Fitting a minibinder to a GrlR family protein

The surface this binder covers is a stretch of beta sheet bordered by loops, on a GrlR family regulatory protein from Alcaligenes. The strands mix glycines with hydrophobic and polar side chains, and a 91-residue minibinder lies across them with two helices. Every structure and outcome described here is a computed prediction, and none comes from an experiment.

The target, possibly one domain of the full protein: MLDGFWTVSFSATTDMGAGVIAIQGGKATGGDSSFTYIGTITEDESGNFAGELKVDRHNNLLPAVIPGMDNYTLAISGRVSGASFEATGRVKGNESIQMTIKGKKVA

The starting binder: QIEDIFKKFFEKLIKKFGDFKNELKELFKDNGLSAKEVRRILNQAFHDLTIAAVEAFAELFEGEETEEEIEEEVERAFRRFFRKVKRKLKQ

Predicted starting complex, target first:
């Protein structure tokens, strides 16, 4: 079940990142030291989920993980099992850009 | 609920990051770190700090937290974050 507070790690071709996300009732809110993540995620009975996250920069301390991209929407699909999930995110409008996302539930 | 507490705390913490970004930039420039090294350090500290703050708020949740109490926790958390970052740079 996705409802909960999660730590997440994500990797793209050239870089890795980590953040946190809280999910409640299909609404997701989170971020890391550079970006906010806000969106919606729908889970089915088998633990498969899909949704969208808006990723927006909240400071310019570091270069973007995806070069040149400060604001974008990720199309998310994945599967949750117990206290872990794995997902793929694809940038809407530039679907050749993908990242692997892994989550661990904190409590 | 922990999720609601996190959202309130997280919004204020992000604002604090913006307020102190120039100080952070100077700290990292002075130590010659790459963007990848800085991202790793900041995100680990951000992760640890956020978890600790959510746990602290959950313990105090029954005590009717005010906006001022949330701001104080954010300030304390951010000062702890700064110390942790400086400690890692001395390694």
């Amino acid at each position: 079940m996705l409802d909960g507070f999660w730590t997440v790690s994500f990797s793209a071709t050239t870089d890795m990142g980590a953040g946190v996300i809280a999910i409640q009732g299909g609404k997701a809110t989170g971020g890391d030291s550079s970006f906010t993540y806000i969106g919606t995620i729908t889970e089915d009975e088998s633990g498969n989920f899909a949704g969208e996250l808006k990723v927006d920069r909240h400071n310019n301390l570091l270069p973007a993980v995806i070069p040149g991209m400060d604001n974008y929407t990720l199309a998310i699909s994945g599967r949750v099992s117990g206290a872990s999930f794995e997902a793929t995110g694809r940038v809407k409008g530039n679907e050749s850009i993908q990242m692997t996302i892994k989550g661990k539930k904190v409590a | 609920q922990i999720e609601d507490i996190f959202k309130k705390f997280f919004e204020k913490l992000i604002k604090k990051f913006g307020d102190f970004k120039n100080e952070l930039k100077e700290l990292f420039k002075d130590n010659g770190l790459s963007a990848k090294e800085v991202r790793r350090i900041l995100n680990q500290a951000f992760h640890d700090l956020t978890i600790a703050a959510v746990e602290a708020f959950a313990e105090l949740f029954e005590g009717e937290e005010t906006e001022e109490e949330i701001e104080e926790e954010v300030e304390r958390a951010f000062r702890r974050f700064f110390r942790k970052v400086k400690r890692k740079l001395k390694q």

Each mutant carries replacements in the binder and is compared with its parent, the best design so far, called the incumbent.

1. Problem: Binder Lys21 hydrogen-bonds to target Asn60. For predicted binding, is p.Lys21Tyr an upgrade or a downgrade? Solution: A downgrade, so the starting design stays. The mutant has no reliable modelled position on the target, leaving its contacts unknown. A rigid ring may be a poor substitute for flexible lysine beside this loop.

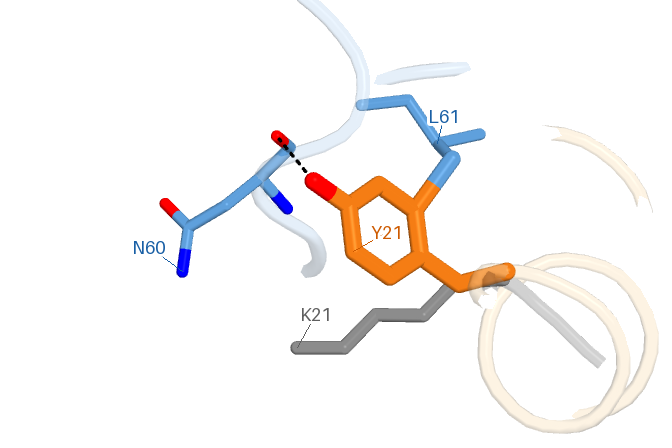
The p.Lys21Tyr site near target Asn60 and Leu61, with the old side chain gray, the new one orange and target residues blue. Each close-up shows one of several predicted models, with close polar atoms joined by dashes; the discussion ignores those that don't recur across predictions.

2. Problem: Binder Asp4 grazes target Gln24, while binder Lys21 bonds to target Asn60. Does combining p.Asp4Met with p.Lys21Arg favour binding or disfavour it? Solution: The prediction disfavours it, and both are dropped. Placement is again uncertain, so contacts offer no explanation. Keeping a positive charge at position 21 is not enough here, though either replacement could be responsible.

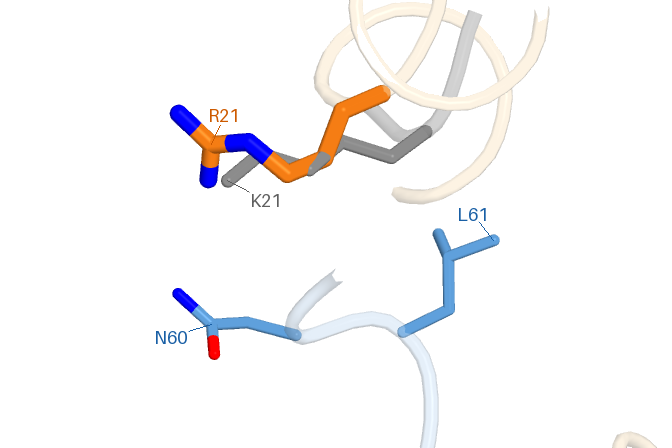
The p.Lys21Arg replacement beside target Asn60 and Leu61.

3. Problem: Binder Glu3 rests against target Ala22 and Gln24. If p.Glu3Val were built, would it be expected to beat the incumbent at binding? Solution: Most likely, yes, and Val3 is carried forward. Valine touches the same residues, which suggests that a compact, uncharged side chain suits this patch of strand better than a carboxylate that prefers water.

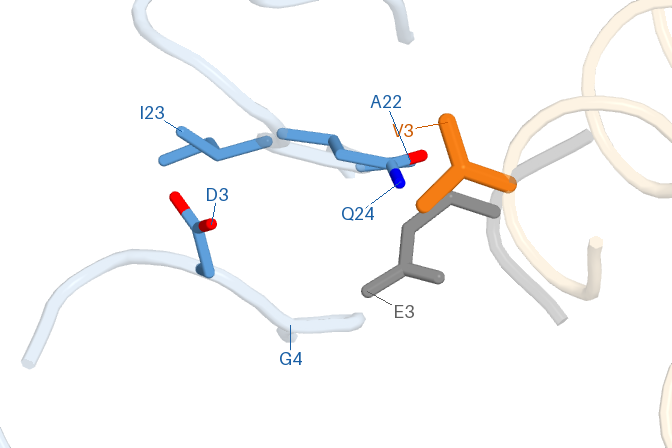
The p.Glu3Val replacement with target Ala22, Ile23 and Gln24.

4. Problem: Binder Arg39 forms a salt bridge with target Asp15, hydrogen-bonds to the backbone of target Pro63 and lies against target Leu62 and Val65. Binder Leu42 touches target Leu61 and Leu62. Up, down or flat: where does predicted binding go with p.Arg39Lys and p.Leu42Glu? Solution: Far down, and neither is kept. No dependable pose emerges. Lysine may fail to reproduce arginine's bonds, and glutamate may sit badly among leucines, but their effects cannot be separated.

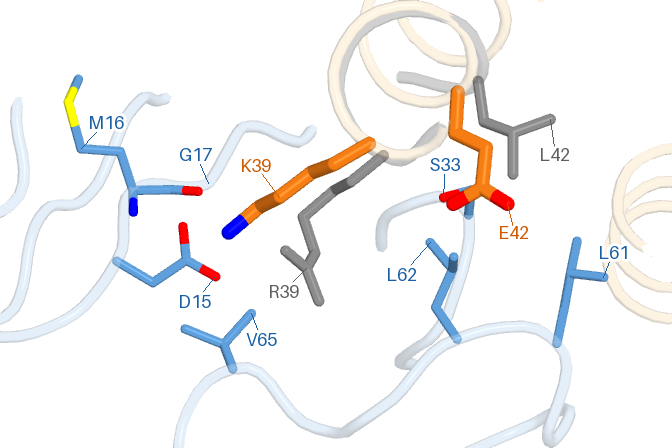
The p.Arg39Lys and p.Leu42Glu mutant laid onto the earlier design's pose, with target Asp15, Leu61, Leu62 and Val65.

5. Problem: Binder His47 only brushes target Gly19 and Val20. How does p.His47Ile stack up against the incumbent on modelled binding? Solution: Far ahead, and it becomes the incumbent. Ile47 settles onto target Ala18, Gly19 and Val20, probably because a branched hydrocarbon covers this nonpolar strand better than a polar ring. Among other shifts, binder Asn43 gains a hydrogen bond to the backbone of target Ala18, and binder Thr50 reaches target Phe5.

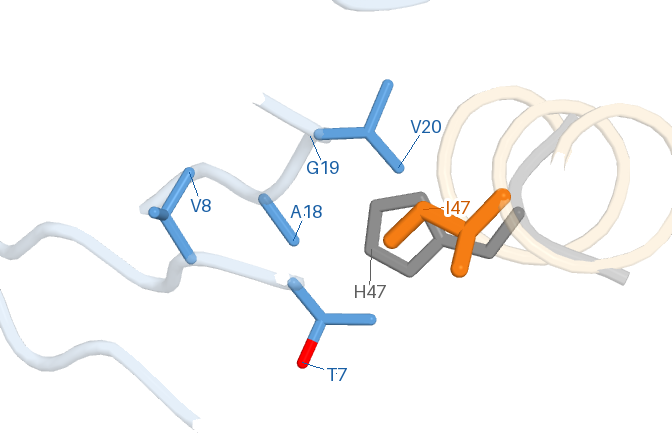
The p.His47Ile replacement over target Ala18, Gly19 and Val20.

6. Problem: Binder Arg39 still links target Asp15 to the loop holding target Leu62, Pro63 and Val65. Is p.Arg39Glu a predicted upgrade or downgrade for binding? Solution: A large downgrade, so arginine stays. Glu39 keeps only the contact with target Leu62, and binder Asn43, Phe46 and Thr50 also lose some packing. The likely cost is the lost salt bridge and backbone bond, perhaps compounded by negative charge near target Asp15.

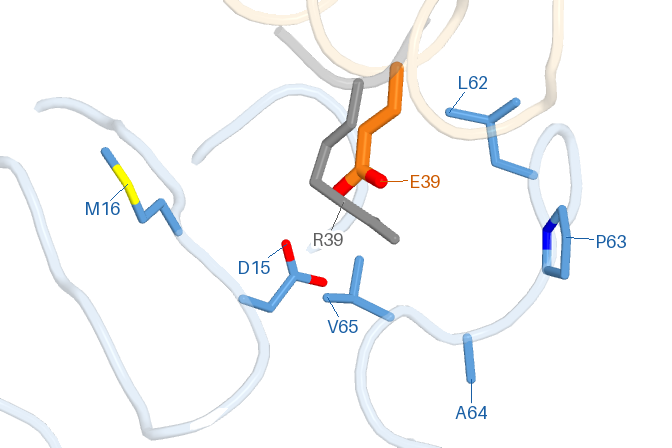
The p.Arg39Glu replacement with target Asp15, Leu62, Pro63 and Val65.

7. Problem: Binder Ile14 leans on target His58. Does p.Ile14Val favour or disfavour computed binding? Solution: Neither, it seems, and the incumbent stands. Valine still reaches the histidine, so isoleucine's extra carbon appears to add little in this design.

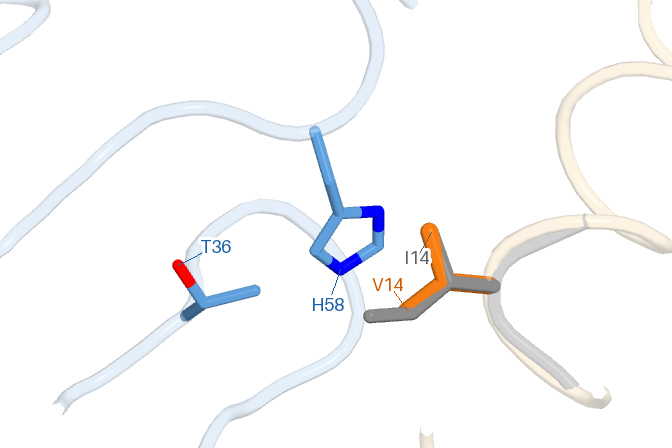
The p.Ile14Val replacement near target Thr36 and His58.

8. Problem: Binder Ile14 touches target His58, and binder Lys36 lies against target Asp15. Would a mutant with p.Ile14Asn and p.Lys36Asn be expected to outbind the incumbent? Solution: Probably not; it would fall short, and it is set aside. Asn14 keeps its contact and adds a hydrogen bond to the histidine, but Asn36 has no lasting partner. Binder Arg39 loses its salt bridge and binder Phe28 leaves target Leu61. These losses plausibly outweigh the new bond.

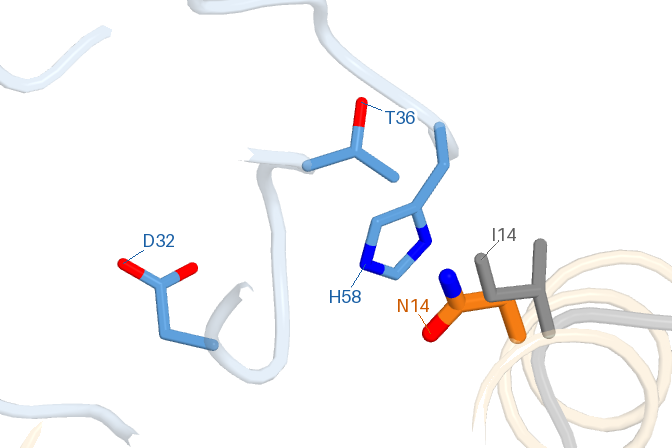
The p.Ile14Asn replacement with target Asp32, Thr36 and His58.

9. Problem: Binder Thr50 and Val54 both touch target Phe5. With p.Thr50Ser and p.Val54Tyr, is predicted binding up, down or flat? Solution: Sharply up, and both join the incumbent. Ser50 now meets target Val20, while Tyr54 spans target Phe5 and Ala107. Binder Ile14 gains target Thr36, although binder Phe6 gives up target Val20, Ala22 and Thr29. The aromatic ring may cover more of the sheet while the smaller serine makes room, but the credit belongs to the pair.

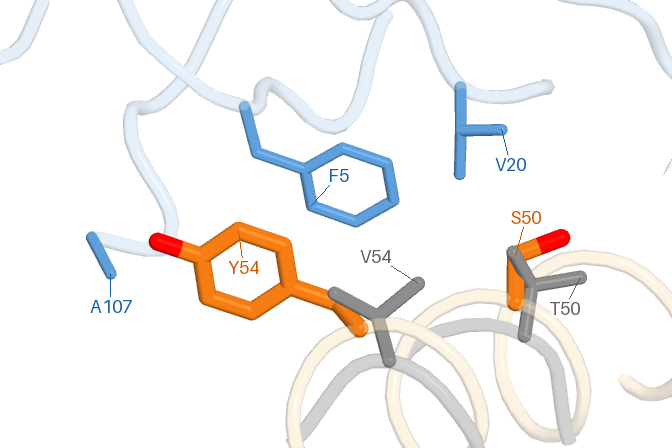
The p.Thr50Ser and p.Val54Tyr replacements with target Phe5, Val20 and Ala107.

10. Problem: Binder Gly18 has no regular target contact. Binder Asn43 hydrogen-bonds to the backbone of target Ala18 and to both backbone and side chain of target Ser33. How does p.Gly18Asn with p.Asn43Asp compare with the incumbent on predicted binding? Solution: Behind it, so neither is retained. Asn18 just grazes target His58, and Asp43 preserves the bonds while bringing negative charge close to target Asp32. Either that repulsion or the loss of glycine's backbone freedom could matter.

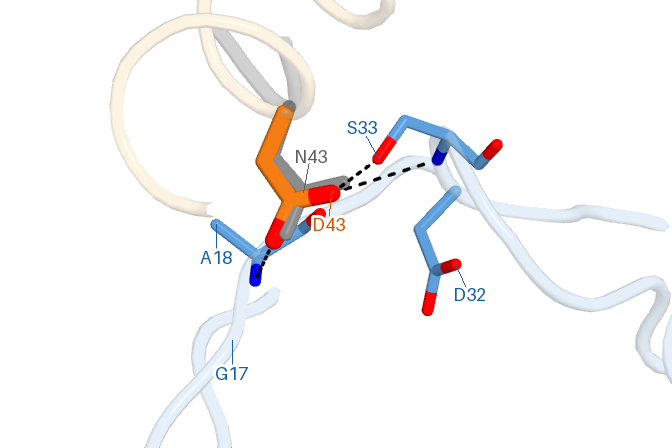
The p.Asn43Asp replacement with target Ala18, Asp32 and Ser33.

11. Problem: Binder Phe46 covers target Gly31, Asp32 and Ser33. For modelled binding, is p.Phe46Asn an upgrade or a downgrade? Solution: A steep downgrade, and phenylalanine stays. Asn46 hydrogen-bonds to the backbone of target Gly31 and still touches target Asp32, but binder Ile14, Phe28 and Lys36 lose contacts, even as binder Phe6 and Phe10 gain some. Glycine leaves room for a broad ring to lie against a strand, and a small amide probably cannot fill that space.

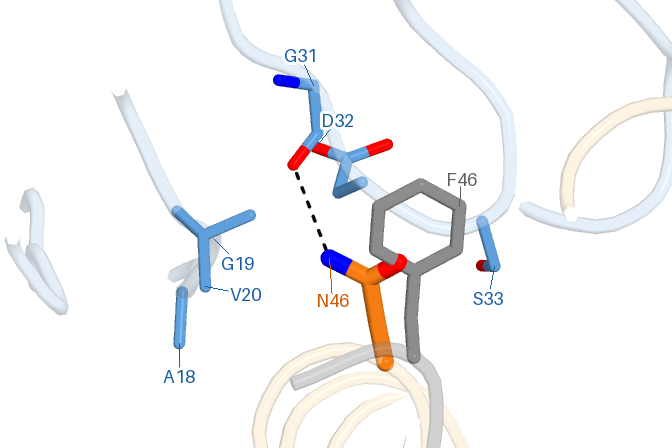
The p.Phe46Asn replacement over target Gly31, Asp32 and Ser33.

12. Problem: Binder Lys7 skims target Thr29, and binder Lys36 rests on target Asp15. Do p.Lys7Gln and p.Lys36Arg together favour binding or disfavour it? Solution: Neither, by the prediction, so the incumbent remains. Gln7 lightly touches target Thr29 and Ile38. Arg36 gains a salt bridge to target Asp15 and a hydrogen bond to the backbone of target Thr14. Competition from water may leave these bonds little net value.

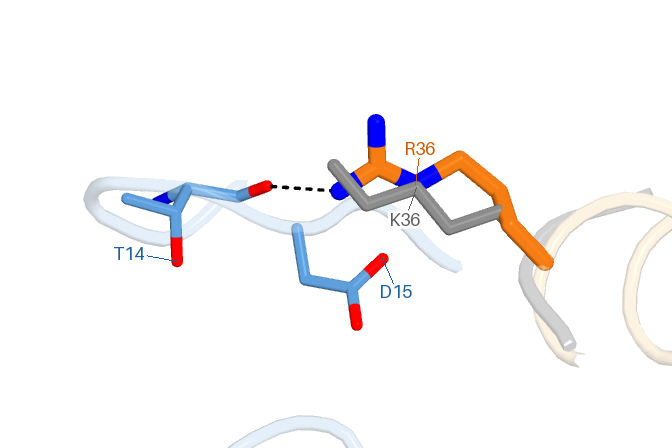
The p.Lys36Arg replacement beside target Thr14 and Asp15.

13. Problem: Binder Phe28 sits against target Leu61. Assuming p.Phe28Glu were built, would it beat the incumbent at binding? Solution: Probably not; it is predicted to fall far short and is discarded. Glu28 finds no stable contact, and the rest of the first helix trades partners, with binder Ile14 leaving target Thr36 and binder Phe17 leaving target His58. The ring probably both shields the leucine and helps seat the helix.

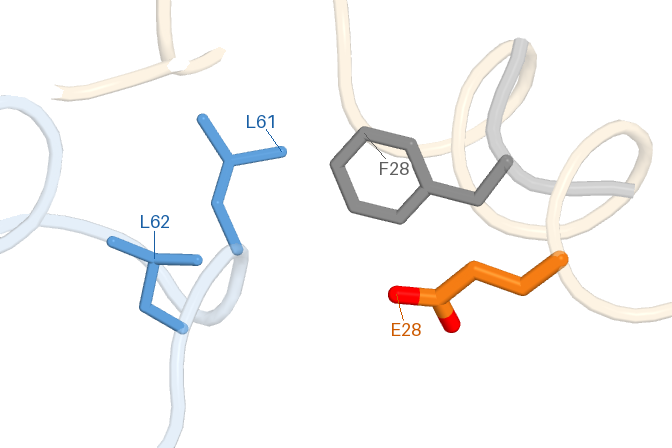
The p.Phe28Glu replacement near target Leu61 and Leu62.

14. Problem: Binder Asp4 now forms a salt bridge with target Lys27. Up, down or flat: what does p.Asp4Leu do to computed binding? Solution: Flat, and aspartate stays. Leu4 makes no persistent contact, while binder Ile2 picks up target Phe5. Either the salt bridge is worth little or the new packing offsets its loss.

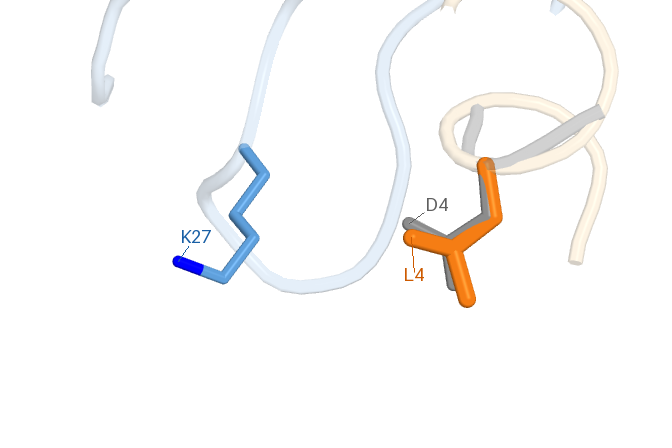
The p.Asp4Leu replacement with target Lys27.

15. Problem: Binder Lys36 touches target Asp15. How does p.Lys36Arg alone measure up to the incumbent on predicted binding? Solution: Roughly level, so it is not adopted. Arg36 again bridges to target Asp15 and bonds to the backbone of target Thr14. Binder Arg39 already pairs with that aspartate, which may leave little for another arginine to gain.

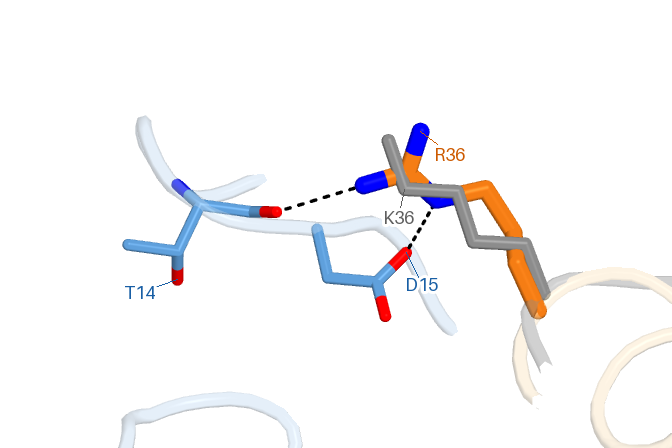
The lone p.Lys36Arg replacement with target Thr14 and Asp15.

16. Problem: Binder Phe6 meets target Phe5, and binder Arg39 engages target Asp15, Leu62, Pro63 and Val65. Is p.Phe6Met with p.Arg39Trp an upgrade or a downgrade for expected binding? Solution: A major downgrade, and both are rejected. Met6 still touches target Phe5. Trp39 lies against target Gly17 and Leu62 without the salt bridge or backbone bond. That loss is the likelier cause, given the glutamate result, although methionine may contribute.

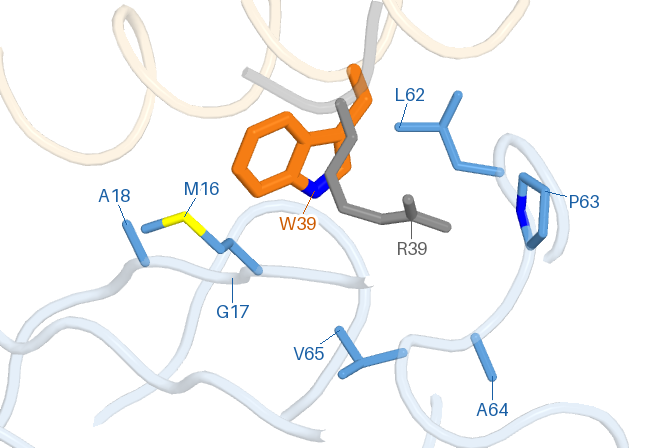
The p.Arg39Trp replacement with target Gly17, Leu62, Pro63 and Val65.

17. Problem: Binder Asn43 hydrogen-bonds to target Ala18 and Ser33. Does p.Asn43Asp by itself favour or disfavour predicted binding? Solution: Apparently neither, and asparagine stays. Asp43 keeps the same bonds, and its closeness to target Asp32 seems tolerable. The setback in mutant 10 therefore points to p.Gly18Asn, alone or in combination.

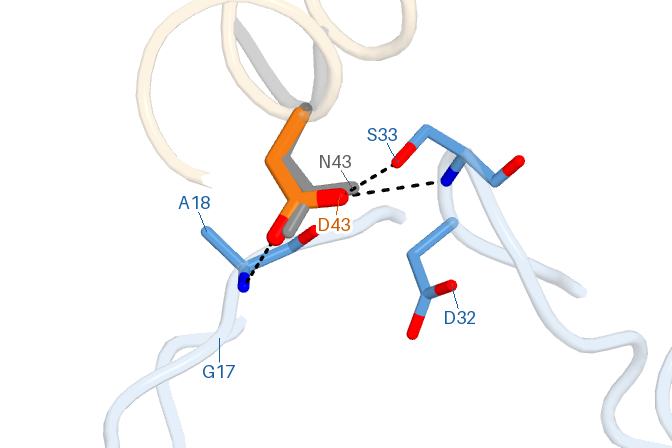
The lone p.Asn43Asp replacement among target Gly17, Ala18, Asp32 and Ser33.

18. Problem: Binder Lys21 now just brushes target Leu61, while binder Arg39 holds target Asp15 and the loop around target Pro63. Would p.Lys21Arg with p.Arg39Leu be expected to outbind the incumbent? Solution: Probably not; it would fall far short, and the incumbent holds. Arg21 has the same glancing contact, and Leu39 retains only target Leu62. The replacements are not separated, but hydrophobic contact again seems unable to replace arginine's polar bonds at position 39.

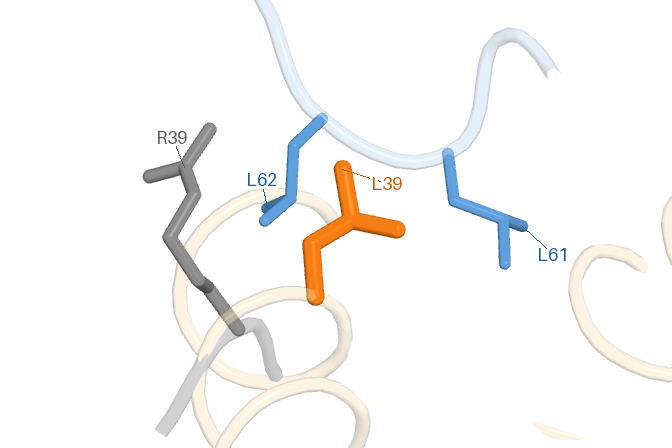
The p.Arg39Leu replacement near target Leu61 and Leu62, with the old binder laid onto the new pose.

The best design overall is mutant 9, which carries p.Glu3Val, p.His47Ile, p.Thr50Ser and p.Val54Tyr. It is predicted to bind far better than the start, and its interface is modelled with confidence.

Its sequence: QIVDIFKKFFEKLIKKFGDFKNELKELFKDNGLSAKEVRRILNQAFIDLSIAAYEAFAELFEGEETEEEIEEEVERAFRRFFRKVKRKLKQ

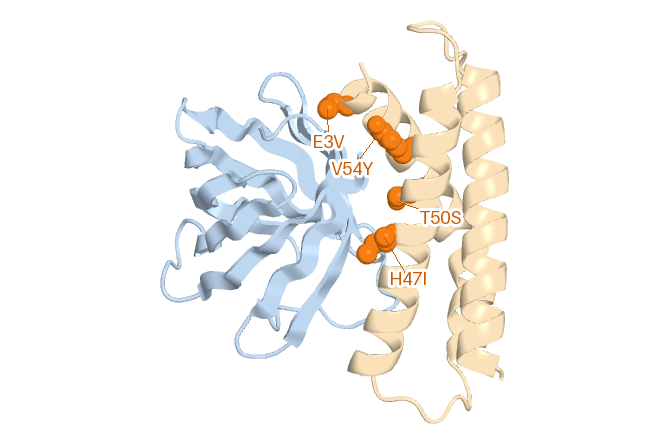
The whole final complex, with the target pale blue, the binder pale orange and side chains that differ from the start as orange spheres.

On the target's sheet, the predictions favour hydrophobic cover. That means binder Val3 by target Ala22, binder Ile47 over target Ala18 to Val20, and the ring of binder Phe46 across target Gly31 to Ser33. They also favour small Ser50 and aromatic Tyr54 as a pair on the binder, facing target Val20, Phe5 and Ala107.

At the loops, they favour binder Phe28 against target Leu61 and binder Arg39 joining target Asp15 to the backbone of target Pro63. Every mutant lacking that arginine fares far worse, although only glutamate is tried alone. Binder position 43 keeps its hydrogen bonds with asparagine or aspartate, and position 14 accepts isoleucine or valine.

The predictions argue against replacing binder Arg39, or trading the rings at binder positions 28 and 46 for smaller polar or charged side chains. Extra polar bonds at binder position 36 bring no clear gain, so the modelled priority is to cover the sheet while preserving the grip on the loops.